A binder for this site on the bacterial serine-protein kinase RsbW had to cover exposed hydrophobic side chains while accommodating the glutamates and lysines around them, charges that are costly to bury without a partner. All structures and binding effects described here were computed, not measured.

Target sequence: MEEIFCEKKIFDAQLVNLYPILIWIKERAYKYFPQKDLEKIELATEEAIVNIIKHAYRKTKGKIEIEILVDKKHFHLTFKDKGPKFNPLSVRKKVDETKSLKKRKEGGLGIFLIFECVDEVKYIRKDPYNILTLQKKRNPMY

Starting minibinder sequence: MSEEEKQLRERLERLFNVILEILEKYFPDNAEELAKIVYKKYNSYIKAINDGKITVEEAIDLLYEILADVFEKIEKQ

Predicted complex (target, then binder):
Amino acid sequence: MEEIFCEKKIFDAQLVNLYPILIWIKERAYKYFPQKDLEKIELATEEAIVNIIKHAYRKTKGKIEIEILVDKKHFHLTFKDKGPKFNPLSVRKKVDETKSLKKRKEGGLGIFLIFECVDEVKYIRKDPYNILTLQKKRNPMY
Amino acid sequence: MSEEEKQLRERLERLFNVILEILEKYFPDNAEELAKIVYKKYNSYIKAINDGKITVEEAIDLLYEILADVFEKIEKQ
């Protein structure tokens, strides 16, 4: 793998930091993607961060380390937290129309949306870390 | 408008655009008809926000309800 760019930053795992995180990512991704793809990266980031705050740090304070890695063919976005083991890919995706929106989101609607925004999603537990990597194929014109 | 509201409106638009793409991907034969239904709903939500009848966050929740319905339709195929 020939790396072109790699940068990471640590944020407090709080919803108030969602917009700063999006800015930080957008400033480092905008030159590799048309606006439509950048919007998908932003949306997938929103879902990933909300999910981590909800599952890793529901009752505790914590941090999220975010790494951007760009190579010739792919843009990689990695989220790392110290929460309890939680694989978002293992959540059932069946949606029950009789349940509230909150329960339907917890039933996997968020991870479905992430898969529609990026090309690959990978989860690894490497104690004490949950590591979630989103991968999007670069546009050859960029 | 506040910076927070501006960000929520951008999120609303991103979610709307992705829903349209999902419809084209999974229901290509019906995508134009389904997109018209979703466009009509989206425009009504924008009007309701502007009229002060709902918040932008409430409109985002309404789009997630549409997405949930679309996801269930995909699973039934």
């Amino acid at each position: 793998m020939e790396e072109i760019f790699c940068e990471k930053k640590i944020f407090d795992a709080q919803l108030v930091n969602l917009y700063p995180i999006l800015i930080w990512i957008k400033e480092r991704a905008y030159k590799y993607f048309p606006q439509k793809d950048l919007e998908k990266i932003e949306l997938a980031t929103e879902e990933a961060i909300v999910n981590i705050i909800k599952h890793a740090y529901r009752k505790t304070k914590g941090k999220i380390e975010i790494e951007i890695l760009v190579d010739k063919k792919h843009f990689h976005l990695t989220f790392k937290d110290k929460g309890p083991k939680f694989n978002p890919l293992s959540v059932r995706k069946k949606v029950d129309e009789t349940k509230s929106l909150k329960k339907r989101k917890e039933g996997g609607l968020g991870i479905f949306l992430i898969f529609e925004c990026v090309d690959e999603v990978k989860y690894i537990r490497k104690d004490p870390y949950n590591i979630l990597t989103l991968q999007k194929k670069r546009n050859p014109m960029y | 408008m506040s910076e927070e509201e501006k960000q929520l409106r951008e999120r609303l638009e991103r979610l709307f655009n992705v829903i349209l793409e999902i419809l084209e991907k999974y229901f290509p034969d019906n995508a134009e008809e389904l997109a018209k239904i979703v466009y009509k709903k989206y425009n009504s939500y924008i009007k309701a926000i502007n009229d002060g009848k709902i918040t932008v966050e409430e409109a985002i929740d309404l789009l997630y309800e549409i997405l949930a319905d679309v996801f269930e339709k995909i699973e039934k195929q």

The 77-residue binder met RsbW through its first and third helices. Helix 1 set Arg11 and Arg14 against target glutamates, while helix 3 laid Tyr64, Leu67 and Phe71 across a patch including the target's Leu109, Phe112 and Leu113. Each variant was made from the template, the best design so far, and all replacements were in the binder.

The first variant, Arg14 to Met, Leu67 to Trp and Glu75 to Gly, was a much poorer predicted binder. Methionine still lay against RsbW but gave up the salt bridges to its Glu42 and Glu46, a loss that the tryptophan's added contact with target Phe112 apparently could not offset.

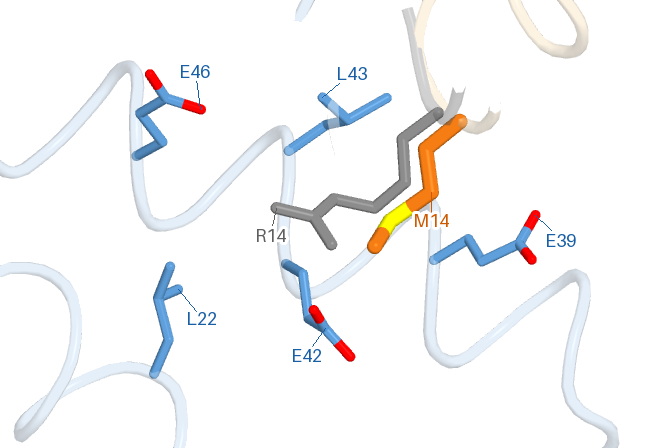
Arg14 (gray) to Met (orange), with target residues including Glu42 and Glu46 (blue). The close-ups each come from a single predicted structure, whose polar contacts are dashed; the text counts only contacts that most of the models share.

With Arg14 to Glu, Glu72 to Arg and Glu75 to Met, predicted binding was far weaker. The binder adopted a different pose, with Glu14 beside target Val16, plausibly because the acidic patch repelled the reversed charge.

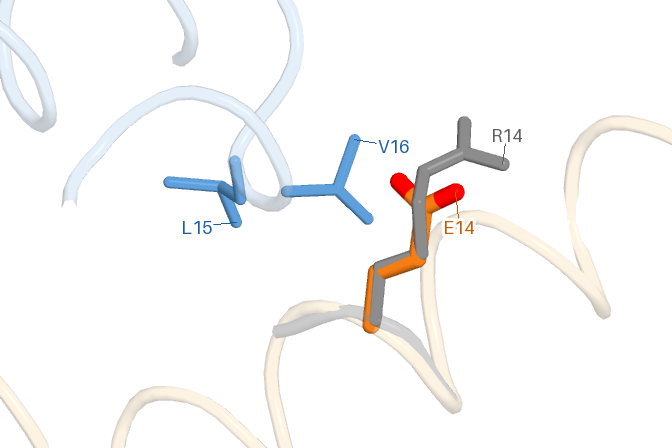
Arg14 to Glu near target Leu15 and Val16, with the old binder laid onto the new pose.

The calculation strongly disfavored Arg11 to Glu, Lys25 to Tyr and Tyr64 to Arg. No reliable pose emerged. The original residues had made polar bonds to target Glu46, Glu116 and Glu47, respectively, so several anchors may have gone at once.

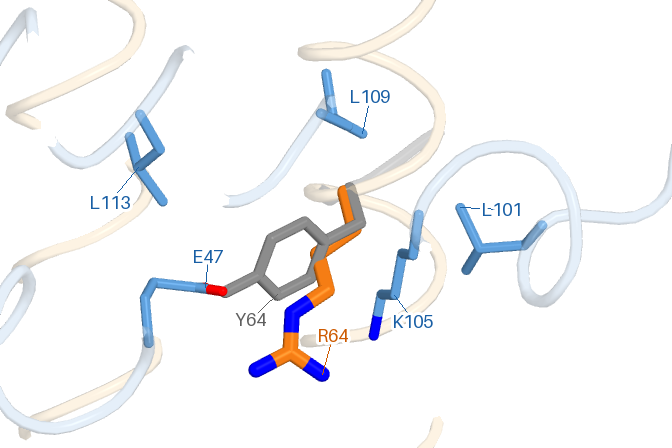
Tyr64 to Arg, overlaid on the template's pose near target Glu47 and Lys105.

Lys25 to Phe, Leu67 to Gln and Phe71 to Tyr were predicted to diminish binding sharply. The binder could not be placed with confidence. Removing the salt bridge to target Glu116 and putting a polar amide against leucines were both plausible costs.

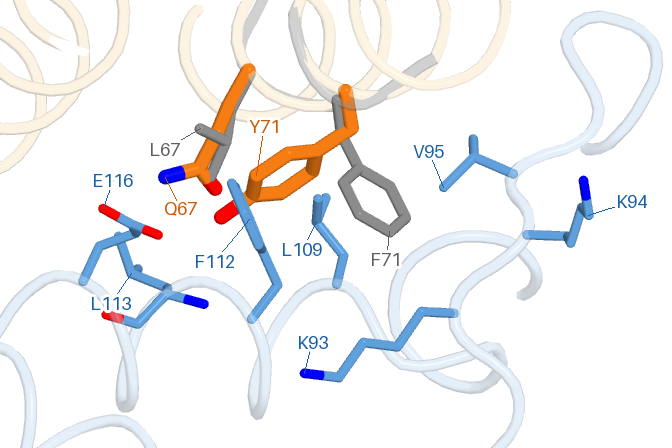
Phe71 to Tyr and Leu67 to Gln, overlaid on the template's pose near target Leu109 and Phe112.

Arg14 to Glu, Ala68 to Gly and Phe71 to Leu gave weaker predicted binding. Glu14 sat near the like charges of target Glu39 and Glu42, while the smaller Leu71 no longer reached target Lys93 or Leu109.

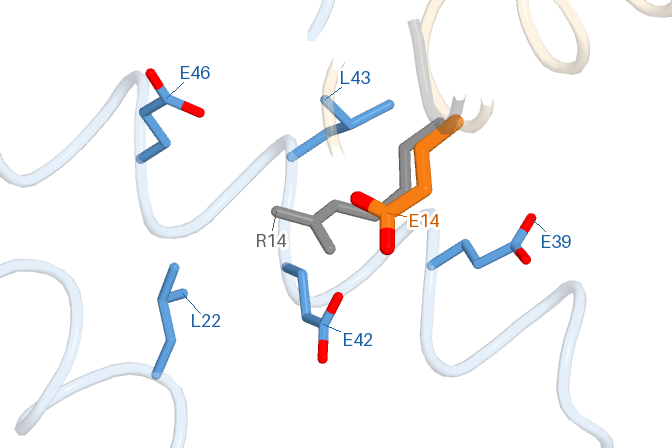
Arg14 to Glu beside target Glu39, Glu42 and Glu46.

Combining Arg14 to Glu, Glu21 to Leu and Glu75 to Ala produced a poorer predicted binder. The pose changed, and Leu21 found no lasting partner where glutamate had bridged target Lys36 and Lys40. Charge pairing probably helped to position helix 1.

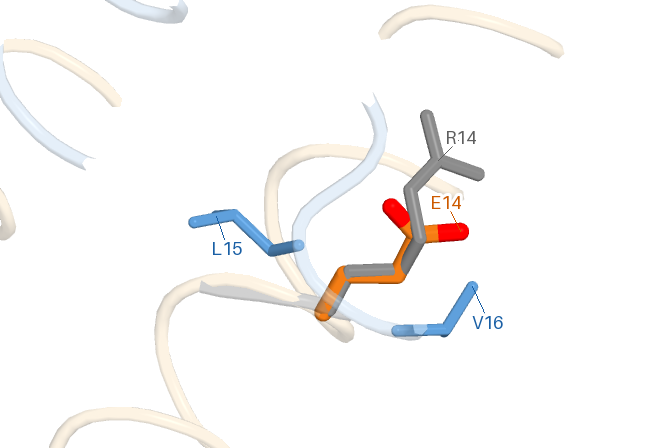
Arg14 to Glu near target Leu15 and Val16, with the old binder superposed on the new pose.

Predicted binding was much weaker after Gln7 to Val, Leu15 to Trp and Leu67 to Trp. Valine dropped the hydrogen bond to target Tyr19. Both tryptophans gained contacts, but binder Tyr64 lost target Leu113 and binder Asp69 lost its salt bridge to target Arg104, suggesting that the large rings crowded their neighbors.

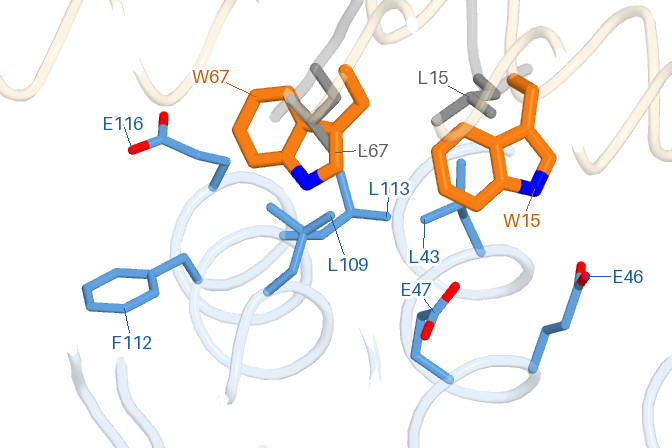
Leu67 to Trp and Leu15 to Trp near target Leu43, Phe112 and Leu113.

Gln7 to Asn, Arg9 to Met and Glu72 to Ala left predicted binding about the same. Position 9 had no steady partner. Losing the hydrogen bond to target Tyr19 may have balanced relief from repulsion by target Glu97, or neither mattered much.

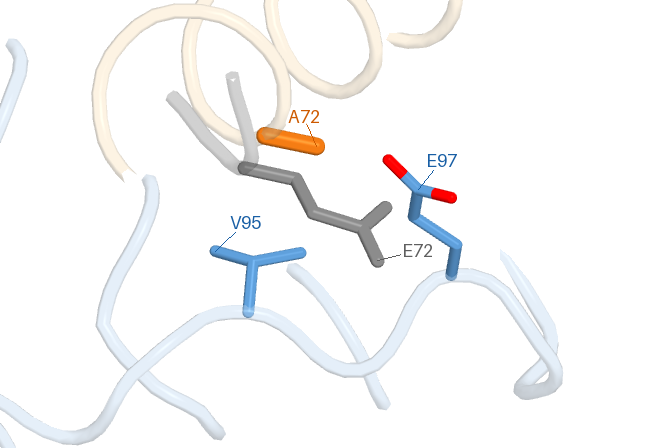
Glu72 to Ala beside target Val95 and Glu97.

Arg14 to Lys, Tyr64 to Met and Phe71 to Trp made a comparable predicted binder, so the template stayed. Lysine preserved the salt bridges to target Glu42 and Glu46. Methionine lost the hydrogen bond to target Glu47, but binder Arg11 now paired with that glutamate, and Trp71 still covered the hydrophobic patch.

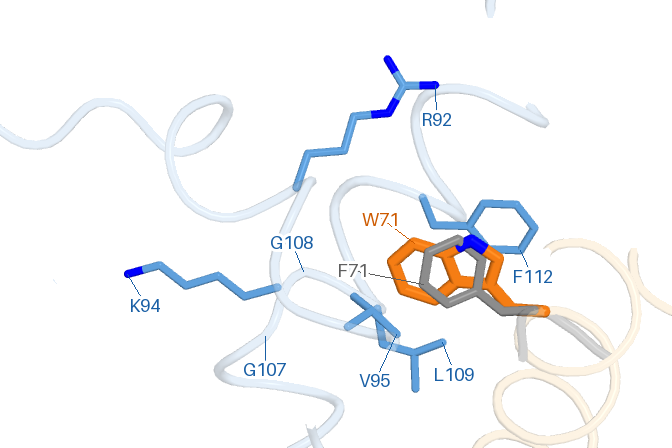
Phe71 to Trp near target Val95, Gly108, Leu109 and Phe112.

The variant with Leu15 to Met, Glu65 to Asn and Leu67 to Phe was disfavored by the calculation. Asn65 gained a hydrogen bond to target Arg104, but Phe67 missed target Leu109, and salt bridges to target Glu46 and Lys36 were lost along helix 1.

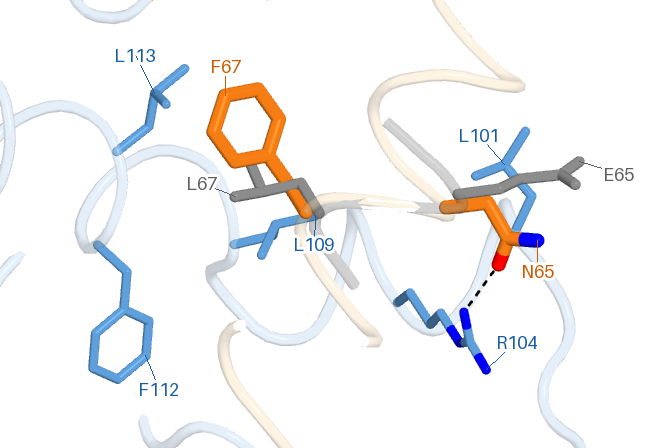
Leu67 to Phe and Glu65 to Asn near target Arg104, Leu109 and Leu113.

Arg11 to Leu, Lys25 to Arg and Glu65 to Tyr greatly weakened predicted binding. Leucine could not replace arginine's salt bridge to target Glu46, but the pose was too uncertain for contacts to explain the result.

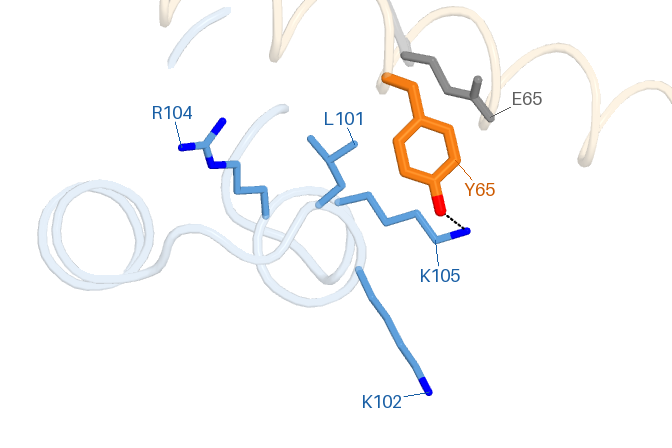
Glu65 to Tyr near target Leu101, Arg104 and Lys105.

Asn17 to His, Glu21 to Asp and Phe71 to Tyr were predicted to boost binding, and this variant became the template. Histidine hydrogen-bonded to target Glu39, which asparagine had only grazed. Asp21 kept the salt bridges to target Lys36 and Lys40, and Tyr71 stayed on target Val95, Leu109 and Phe112. The new hydrogen bond may have helped, though no replacement was tested alone.

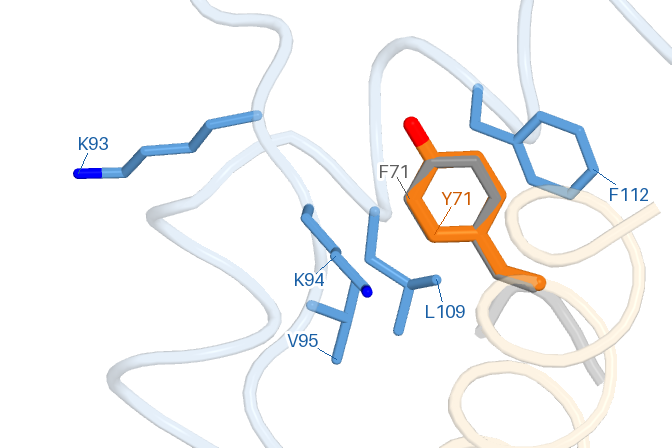
Phe71 to Tyr beside target Val95, Leu109 and Phe112.

Arg11 to Trp, Leu67 to Gly and Ala68 to Gly yielded a better predicted binder and were all carried forward. Arginine had formed salt bridges to target Glu46 and Glu47. Tryptophan instead hydrogen-bonded to Glu46 and rested on target Leu18 and Val50, its indole offering both a polar NH and a broad nonpolar face. Gly67 gave up nearly all of leucine's packing, while the Gly68 backbone hydrogen-bonded to target Arg104. Glycine usually destabilizes helices, but here less bulk may have let helix 3 settle differently.

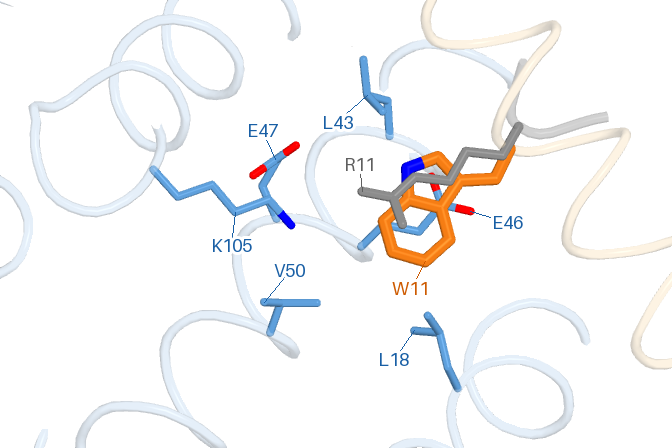
Arg11 to Trp near target Leu18, Glu46 and Val50.

On this template, Asp21 to Glu, Glu65 to Asp and Tyr71 to Met gave far weaker predicted binding. Glu21 bridged target Lys40 but not Lys36, and Met71 kept target Phe112 while losing Gly108 and Leu109. Both helices thus lost contacts.

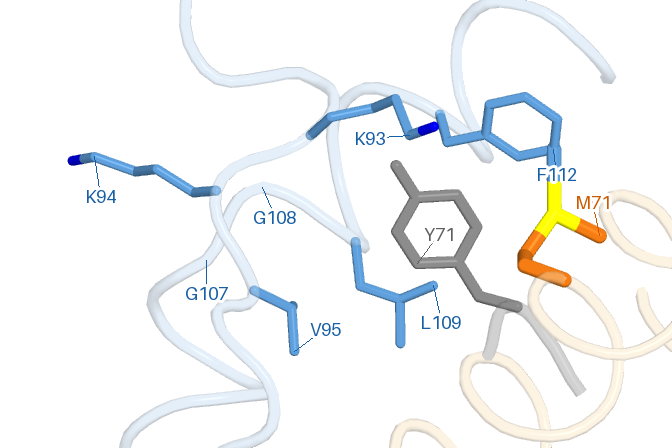
Tyr71 to Met near target Gly108, Leu109 and Phe112.

Asp21 to Gln, Tyr64 to Arg and Ile74 to Val were heavily disfavored by the calculation. Neutral Gln21 traded its salt bridges for a hydrogen bond to target Lys40. Arg64 paired with target Glu47 and Glu106 but abandoned the ring's packing against target Lys105 and Leu113, so new salt bridges did not ensure a gain.

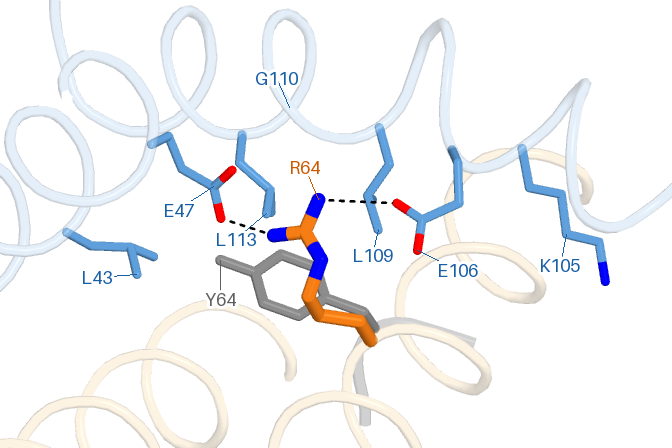
Tyr64 to Arg near target Glu47, Glu106 and Leu109.

A much poorer predicted binder resulted from His17 to Glu, Tyr64 to Trp and Tyr71 to Gln. No dependable pose was found. Possible causes included an acid facing target Glu39 and the loss of the ring over target Phe112.

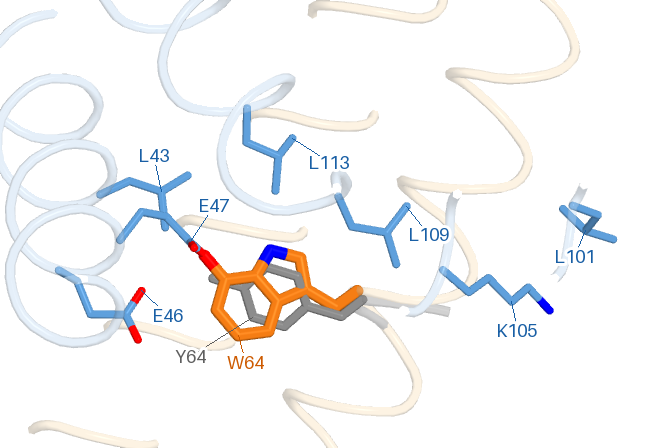
Tyr64 to Trp near target Glu47, Lys105 and Leu113.

Predicted binding was essentially unchanged by Glu3 to Leu, Gln7 to Glu and Tyr71 to Lys, which were not kept. Leu3 exchanged a hydrogen bond to target Tyr19 for contact with target Leu18. Lys71 still lay on target Leu109 and Phe112, presumably through its hydrocarbon stem.

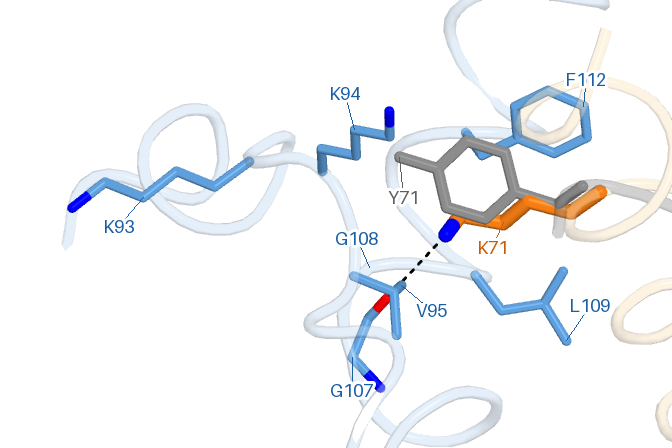
Tyr71 to Lys beside target Leu109 and Phe112.

Glu3 to Asn, Tyr26 to His and Glu75 to Asp were predicted to diminish binding greatly. His26 preserved tyrosine's contacts and Asp75 gained a salt bridge to target Arg104, but Asn3 let go of target Tyr19. The pose shifted, costing binder Trp11 its hydrogen bond to target Glu46 and its contact with target Val50.

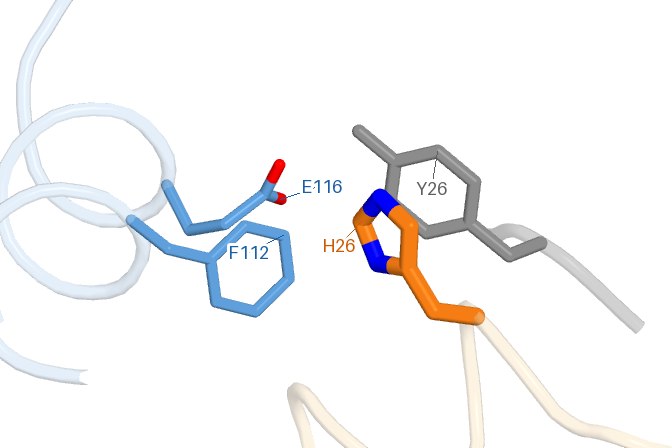
Tyr26 to His beside target Phe112 and Glu116.

With Glu3 to Met, Arg14 to His and Tyr71 to Val, predicted binding was much weaker. The binder's placement was uncertain. A mostly neutral histidine would be a poor substitute for arginine among glutamates, and valine would cover less surface than tyrosine.

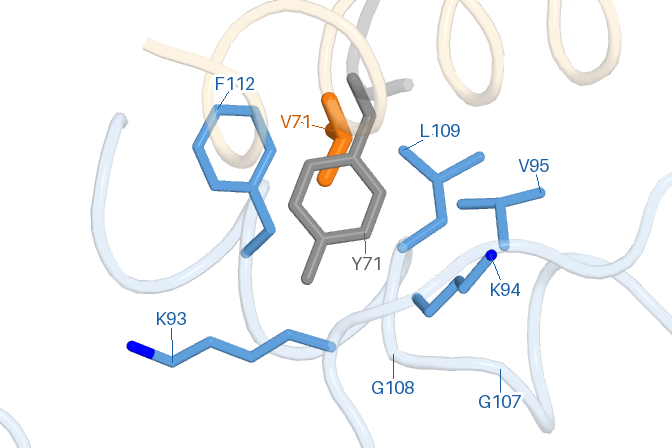
Tyr71 to Val, overlaid on the template's pose near target Leu109 and Phe112.

The best design overall carried Arg11 to Trp, Asn17 to His, Glu21 to Asp, Leu67 to Gly, Ala68 to Gly and Phe71 to Tyr. It was a better predicted binder than the start, with a confidently modelled interface.

Final sequence: MSEEEKQLREWLERLFHVILDILEKYFPDNAEELAKIVYKKYNSYIKAINDGKITVEEAIDLLYEIGGDVYEKIEKQ

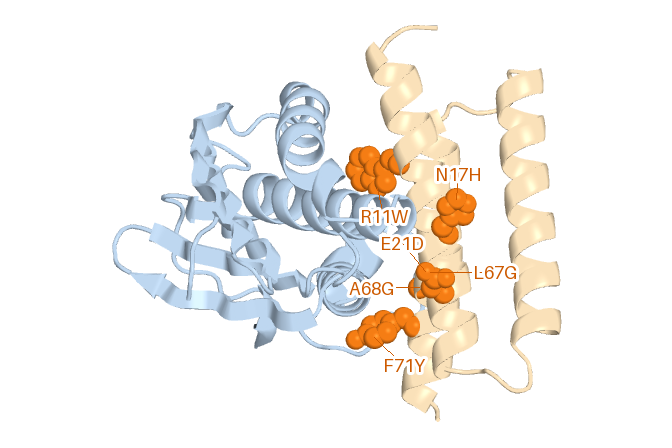
The final complex, with the target pale blue, the binder pale orange and side chains that differ from the start as orange spheres.

Because replacements came in groups, lessons about single positions remain inferences. Along helix 1, the predictions favored complementary charges: arginine or lysine at 14 for target Glu42 and Glu46, an acid at 21 for target Lys36 and Lys40, and Lys25 for target Glu116. The best design supplemented these with a hydrogen-bonding His17 and with Trp11, which served polar and nonpolar neighbors alike, while binder Val18, Ile22 and Tyr26 supplied packing.

On helix 3, the predictions favored Tyr64 against target Glu47 and Leu113, little bulk at 67 and 68, and a side chain at 71 able to span target Leu109 and Phe112. That was usually an aromatic ring, although lysine was tolerated there, as was methionine at 64. The disfavored variants argued against removing the charge at 14 or 21, putting large rings at 67, using arginine or tryptophan at 64, and placing leucine, methionine, valine or glutamine at 71.